Mutational analysis of a nanobody against a bacterial PIN-family protein

The target is a putative bacterial toxin-antitoxin system toxin component of the PIN family.

Target sequence: MLKVVLDTNIIVSAVAFGRLPANILERAVEGEFINVTSDFILQEVETVLVKKFRWSIQDAQDVITLLLGFSELVKPQVQIVALDYPPDNHILECAIAGKADLIVTGDKKHLLPLKQYEGIRILSVGAFLDWINTVR

Starting nanobody, numbered sequentially like the target: QVQLQESGGGLVQPGGSLRLSCAASGSIAMMVFSGWYRQAPGKQREQVATINYHGDTDYADSVKGRFTISRDNAKNTVYLQMNSLKPEDTAVYYCNALLLDRSRVPTVSWGQGTQVTVSS

Co-folded model of the target and the binder:
Amino acid sequence: MLKVVLDTNIIVSAVAFGRLPANILERAVEGEFINVTSDFILQEVETVLVKKFRWSIQDAQDVITLLLGFSELVKPQVQIVALDYPPDNHILECAIAGKADLIVTGDKKHLLPLKQYEGIRILSVGAFLDWINTVR
Amino acid sequence: QVQLQESGGGLVQPGGSLRLSCAASGSIAMMVFSGWYRQAPGKQREQVATINYHGDTDYADSVKGRFTISRDNAKNTVYLQMNSLKPEDTAVYYCNALLLDRSRVPTVSWGQGTQVTVSS
């Protein structure tokens, strides 16, 4: 079963706007791949929904409950300092701890330019959907 | 288990209007987002409109300005108001939702579809 880490902004975009990111979440809920996540990612999702999008704390927590219901939660034990932007290092930490196959992100500045990290491929939303529709 | 039921499809003349409803039944805590999709014969299913729990919407370019998605959270129902209908809008229309039930189980549900035919 393919293991995928979704960057915080992919999850937020799915929940706030829908479109292609929502399709990714639906596929995870339907079991097409395993969503791997961490407390860092979940806390970032909650914070963005509440602070930026003005959701109530309860509504944001219901989204966190939904994510936990279909995701594999990992607790990274190793600090990674590969990038100058610490939140992106936490995405790599999650992927390593969960033995993820892929990271899906919209981050063109730090994560996407790596193309891969220790055998973990790093894809945009569009590239991920093209890849999963072609090979699976 | 949550079920979705579409209604409101039918035969209409070009330029006419229809209102589709998608009623969710079951023990629902939160319908996180929902959407309307359509599939014409021999074509791929395409997204028509989506709406999140807080009412933010998105539309396919082909329907912007003609279609309006809305929701009633108290009734767990999503609507698609379709105005200025064209023959190209002829399709089976499906609703879906990503939701959290009251047992805290995430679910994706699809309706069985309702036919919309625009013809004179």
């Amino acid at each position: 079963m393919l293991k995928v880490v979704l960057d915080t902004n992919i999850i937020v975009s799915a929940v706030a706007f829908g479109r292609l990111p929502a399709n990714i979440l639906e596929r995870a809920v339907e079991g097409e791949f395993i969503n791997v996540t961490s407390d860092f990612i979940l806390q970032e999702v909650e914070t963005v929904l509440v602070k930026k999008f003005r959701w109530s704390i309860q509504d944001a927590q219901d989204v966190i409950t939904l994510l936990l219901g279909f995701s594999e939660l990992v607790k990274p034990q190793v600090q990674i300092v590969a990038l100058d932007y610490p939140p992106d290092n936490h995405i790599l930490e999650c992927a390593i701890a969960g033995k993820a196959d892929l990271i899906v992100t919209g981050d063109k500045k730090h994560l996407l330019p790596l193309k891969q990290y220790e055998g973990i491929r790093i894809l945009s939303v569009g590239a991920f959907l093209d890849w999963i529709n072609t090979v699976r | 288990q949550v079920q979705l039921q579409e209604s409101g499809g039918g035969l209409v003349q070009p330029g006419g209007s229809l209102r589709l409803s998608c009623a969710a039944s079951g023990s629902i805590a939160m319908m996180v987002f929902s959407g309307w999709y359509r599939q014409a014969p021999g074509k791929q299913r395409e997204q028509v409109a989506t709406i999140n729990y807080h009412g933010d919407t998105d539309y396919a370019d082909s329907v912007k300005g003609r279609f309006t998605i809305s929701r009633d959270n108290a009734k767990n129902t999503v609507y698609l108001q379709m105005n200025s209908l064209k023959p190209e809008d002829t399709a089976v229309y499906y609703c879906n939702a990503l939701l959290l039930d009251r047992s805290r189980v995430p679910t994706v549900s699809w309706g069985q579809g309702t036919q919309v035919t625009v013809s004179s």

Every structure described here, and every gain, loss or lack of change, is a computed prediction rather than a measurement.

1. With F33Y in CDR1, the modelled interface improves. The phenylalanine lies against target A14, A22 and E26; tyrosine keeps these contacts, reaches V15 and hydrogen-bonds to E26. Its hydroxyl plausibly suits a site where nonpolar surface meets a carboxylate. Binder Q47 and T50 also gain hydrogen bonds to the target backbone at R19 and F17, respectively, so the benefit may extend beyond position 33. This variant becomes the baseline.

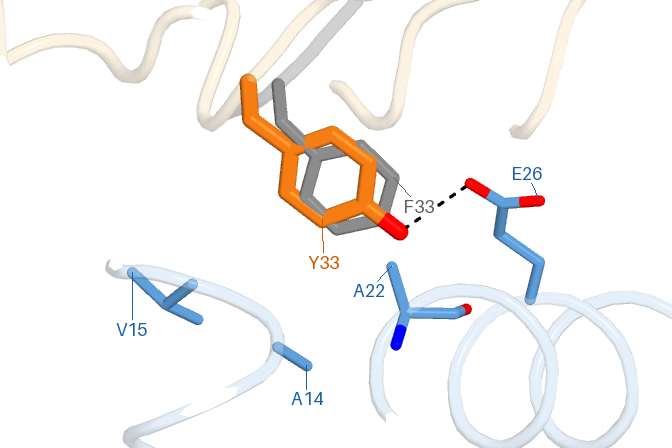
F33Y beside target A14, V15, A22 and E26, with the old side chain in gray, the new one in orange and target residues in blue. The close-ups each come from a single predicted structure, whose polar contacts are dashed; a bond that most other predictions lack is treated as absent in the text.

2. The pair M31I/H54G makes the modelled interface deteriorate, and the baseline stands. Neither residue at CDR1 position 31 touches the target consistently. In CDR2, H54 rests on target W55 and hydrogen-bonds to the backbone of target R54, whereas glycine only grazes W55. Removing the histidine ring is the likelier cause, although the mutations are not tested separately.

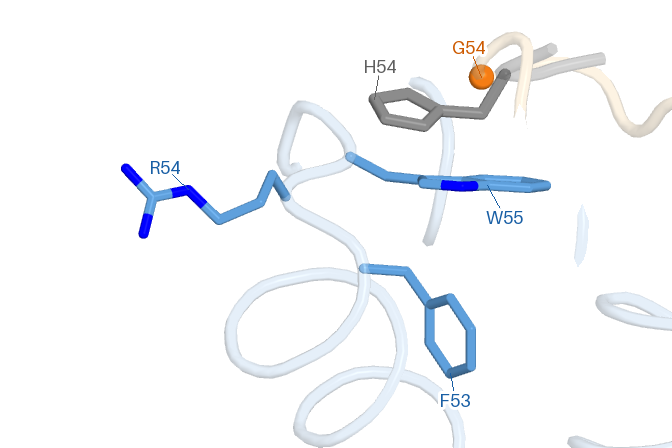
H54G with target F53, R54 and W55.

3. P106Q, in CDR3, causes the modelled interface to deteriorate sharply and is discarded. The proline sits against L66, G69 and F70, a nonpolar patch on a target helix. With glutamine, no reliable binding arrangement is predicted. Proline probably contributes both a compact hydrocarbon surface and a restraint on the loop, neither of which a flexible polar side chain supplies.

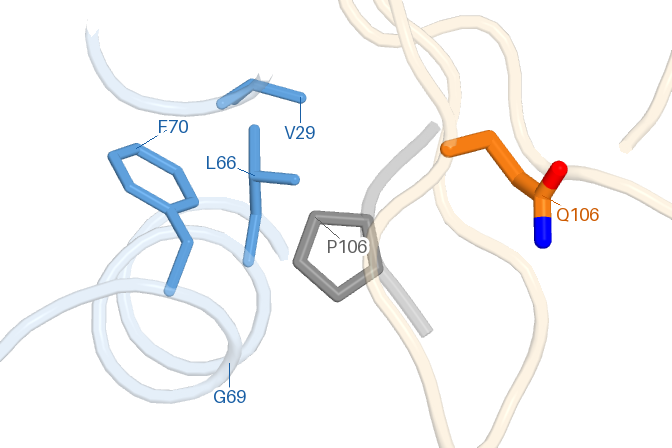
P106Q with target V29, L66, G69 and F70.

4. Under R104H/V108M, both in CDR3, the modelled interface deteriorates markedly, so neither mutation is kept. Histidine retains the arginine's contact with target T65. Methionine still meets target E26 and E30 but loses V29, which valine touches, and binder Y33 and D58 lose contact with target A14 and F17, respectively. A short, branched side chain may fit this helix face better, but these modest changes do not fully explain so large a decline.

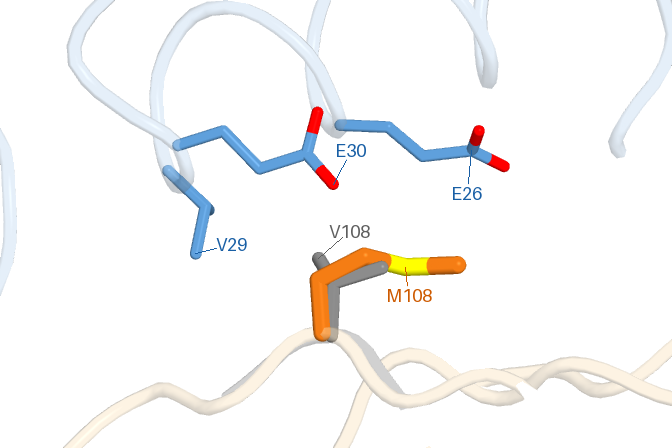
V108M with target E26, V29 and E30.

5. L100Q leads to a steep deterioration of the modelled interface and is not adopted. This CDR3 leucine lies against target T65 and L66, while the glutamine variant cannot be placed on the target with confidence. As the two side chains are broadly similar in size, the likely difficulty is a polar amide where hydrocarbon previously covered the target's leucine.

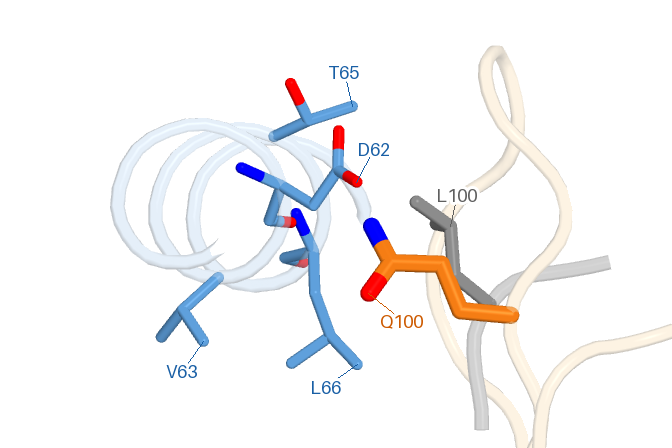
L100Q, superimposed on the baseline pose, with target D62, V63, T65 and L66.

6. M30V/N52V leaves the modelled interface about level, and the baseline is retained. In CDR1, M30 spans target W55, D59 and D62, whereas the shorter valine reaches only D62. In CDR2, N52 touches target W55 and hydrogen-bonds to the backbone of V15; valine instead nestles against V15, A16 and F17. Elsewhere, binder R104 gains a salt bridge to target D62 and binder Q47 loses its hold on target R19. The gains and losses may roughly cancel.

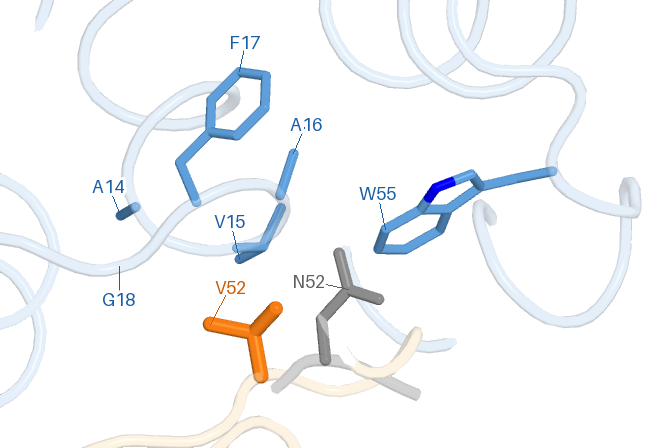
N52V with target A14, V15, A16, F17, G18 and W55.

7. Y53F, in CDR2, has no appreciable effect on the modelled interface and is not carried forward. Both rings lie against target D59, although binder N52 loses its contact with target W55 in the variant. The tyrosine hydroxyl appears dispensable here.

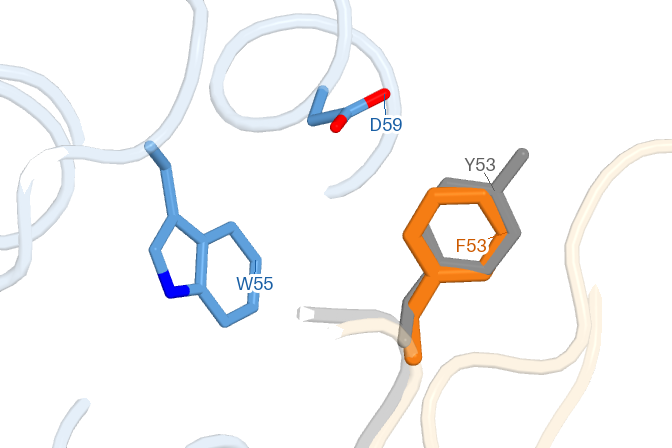
Y53F with target W55 and D59.

8. After Y59G, also in CDR2, the modelled interface is essentially unchanged, and the baseline stays. The tyrosine only brushes target R19, and glycine makes no lasting contact. That a whole aromatic side chain can be removed suggests that this position lies at the margin of the binding site.

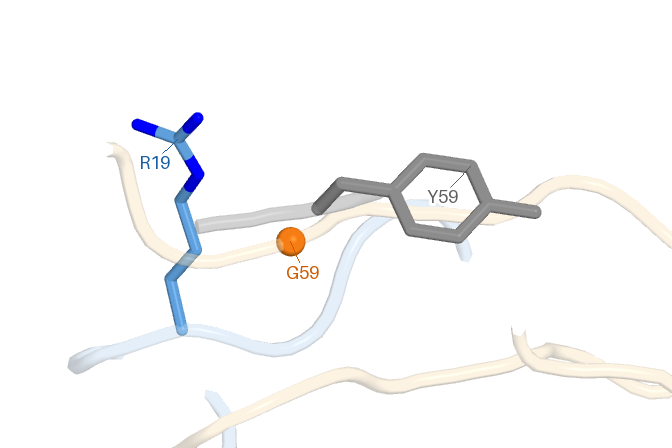
Y59G with target R19.

9. The modelled interface deteriorates severely with N52D/P106S, which is set aside. No dependable pose remains from which to read new contacts. Aspartate lacks the amide with which binder N52 can donate a hydrogen bond to the backbone of target V15, and it brings a charge close to target W55. Serine replaces the proline covering target L66, G69 and F70 with a small polar group. The latter echoes variant 3, but either mutation could contribute.

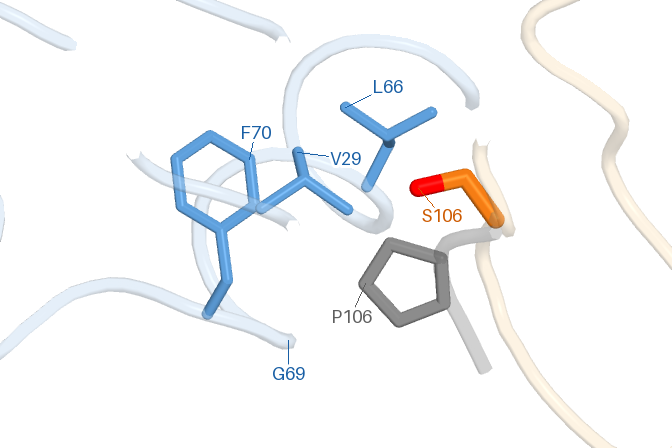
P106S, superimposed on the baseline pose, with target V29, L66, G69 and F70.

10. A29R, in CDR1, improves the modelled interface. Alanine has no stable contact with the target, but arginine reaches D62, lying against it and forming a salt bridge. Binder L100 also gains contact with D62. A long, positively charged side chain thus appears to engage an acidic helix residue without sacrificing an existing interaction. The baseline now carries A29R/F33Y.

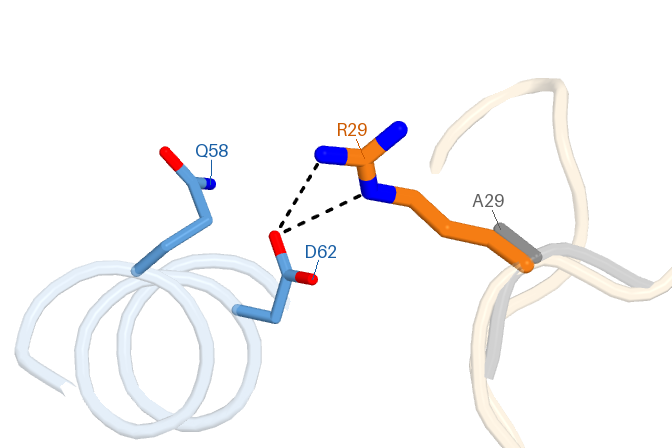
A29R with target Q58 and D62.

11. Repeated on this baseline, Y53F again leaves the modelled interface much as it was and is not retained. Phenylalanine meets target D59 just as tyrosine does, reinforcing the inference that the hydroxyl adds little.

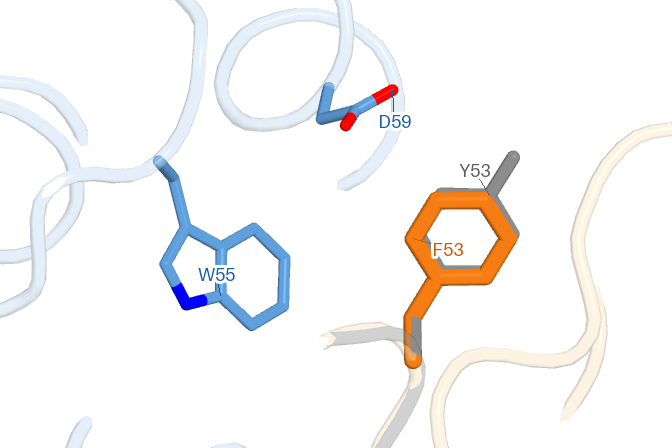
Y53F in the background containing binder R29, with target W55 and D59.

12. P106M/V108R produces a large deterioration in the modelled interface and is rejected. The baseline contacts of P106 with target L66, G69 and F70, and of V108 with target E26, V29 and E30, give way to an uncertain pose. Methionine is nonpolar and arginine might seem to complement the glutamates, yet both are long and flexible. Compact shape may matter more on this surface than hydrophobicity or charge alone, though the two effects cannot be separated.

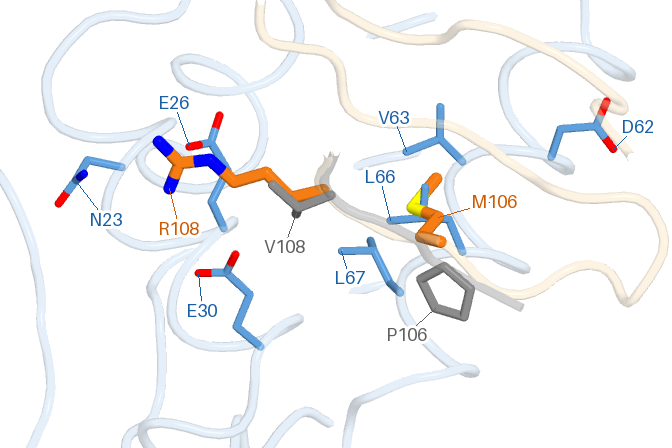
P106M/V108R, superimposed on the baseline pose, with nearby target residues including E26, E30, D62 and L66.

13. For Y53N/Y59S, the modelled interface neither improves nor deteriorates appreciably, so the baseline holds. Asparagine trades the tyrosine's packing against target D59 for a hydrogen bond to it, and also touches target W55. Serine at binder position 59, like the tyrosine before it, scarcely reaches target R19. Neither CDR2 position seems to require an aromatic ring.

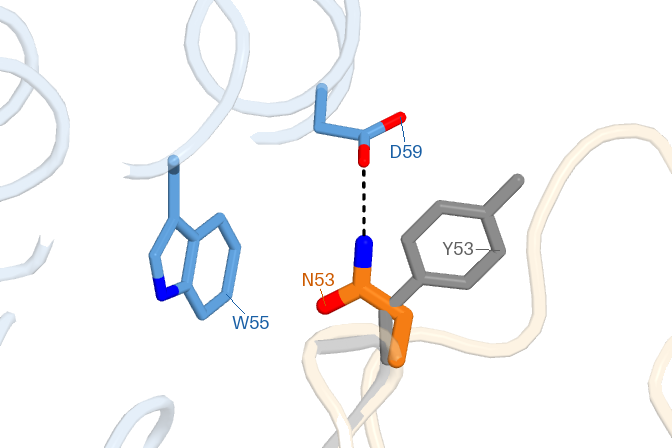
Y53N with target W55 and D59.

14. D58F/V108G brings a pronounced deterioration of the modelled interface and is dropped. The variant has no well-defined pose. Phenylalanine cannot form the salt bridge between CDR2 residue D58 and target R19, and glycine removes the side chain resting on target E26, V29 and E30. Either loss could be costly, and their shares are unknown.

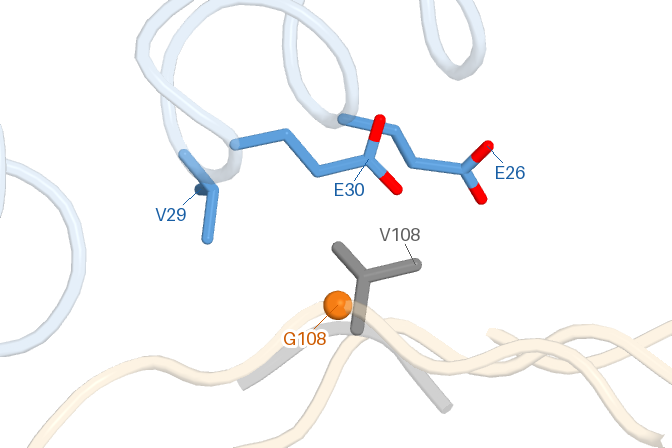
V108G with target E26, V29 and E30.

15. With Y33I the modelled interface holds roughly steady, and tyrosine is kept. Isoleucine gives up packing against target A14, V15, A22 and E26, along with hydrogen bonds to E26 and the A22 backbone, and settles against F17 instead. Binder Q47 also stops packing against target R19. The contacts do not explain why so much can be lost at so little cost, but the result suggests that the hydroxyl introduced in variant 1 is not essential.

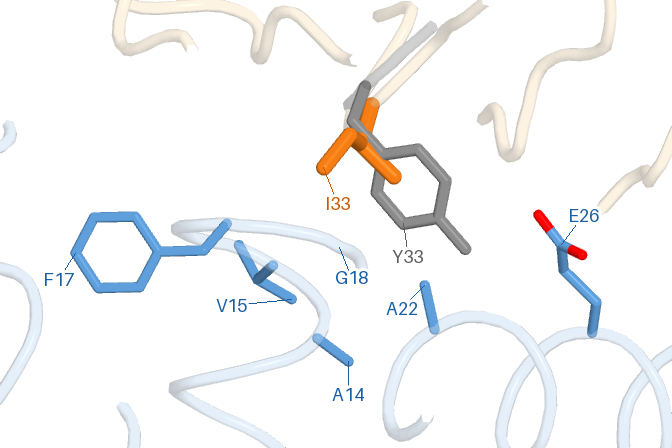
Y33I with target A14, V15, F17, G18, A22 and E26.

16. Y53V/T107V improves the modelled interface. Valine at position 53 keeps the contact with target D59 and adds W55. Neighbouring binder H54 gains a hydrogen bond to the backbone of target F53 while losing one to D59, and binder M30 also leaves D59. At CDR3 position 107, threonine and valine alike only skim target V29. A smaller nonpolar residue may let CDR2 settle against the W55 loop, but neither mutation is tested alone. Both join the baseline.

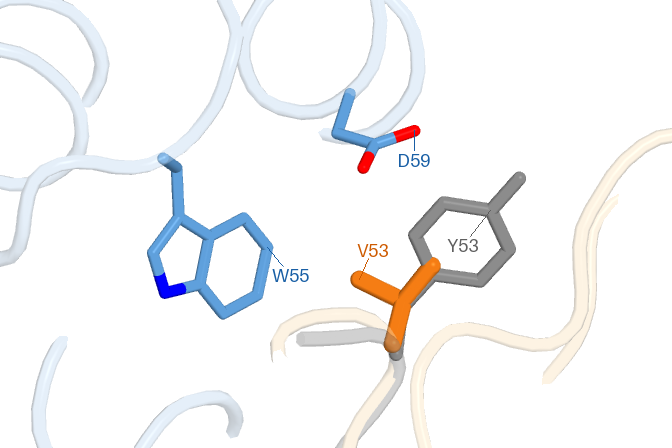
Y53V with target W55 and D59.

17. On introducing L100D, the modelled interface deteriorates greatly, and the baseline is unchanged. Leucine covers target D62, T65 and L66, whereas aspartate finds no steady partner. The nanobody shifts position, with binder L98 losing target L66 and binder R104 losing target T65. Repulsion from D62 may contribute, but uncharged glutamine also fares poorly in variant 5, so loss of nonpolar packing is the likelier common cause.

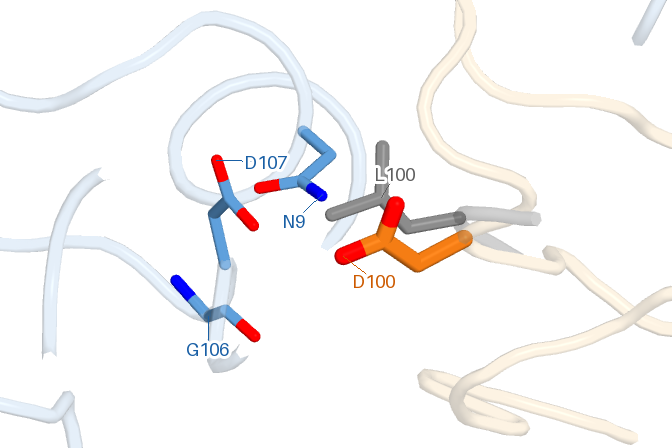
L100D, with the baseline binder superimposed on the variant's pose, near target N9, G106 and D107.

The best design overall is variant 16, which carries A29R/F33Y/Y53V/T107V. Its interface is predicted with confidence and is greatly improved over that of the starting nanobody.

Final sequence: QVQLQESGGGLVQPGGSLRLSCAASGSIRMMVYSGWYRQAPGKQREQVATINVHGDTDYADSVKGRFTISRDNAKNTVYLQMNSLKPEDTAVYYCNALLLDRSRVPVVSWGQGTQVTVSS

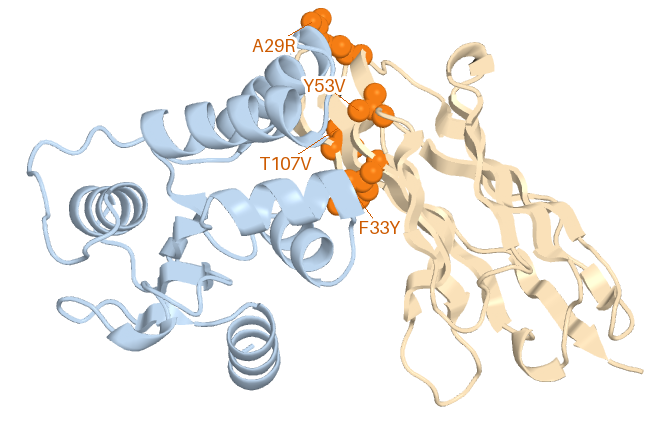
The final complex, with the target in pale blue, the binder in pale orange and side chains that differ from the start as orange spheres.

For this target, the predictions favor compact nonpolar CDR3 side chains against the helical surface: leucine at binder position 100 on target T65 and L66, proline at 106 on target L66, G69 and F70, and valine at 108 on target E26, V29 and E30. Single mutations support the first two preferences, while the evidence for valine comes only from paired changes.

Around this core, the models favor arginine at binder position 29 to pair with target D62, and tyrosine over phenylalanine at 33 near target E26, although isoleucine does about as well as tyrosine. Binder H54 against the target's W55 loop and binder D58 opposite target R19 appear worth preserving, again on evidence from paired mutations. Binder position 53 accepts varied side chains, with valine present in the best design, and position 59 seems to need little. The changes to avoid for predicted binding are polar or charged replacements at binder positions 100 and 106 and, less certainly, lengthening the side chains at 106 and 108 or removing those at 54 and 108.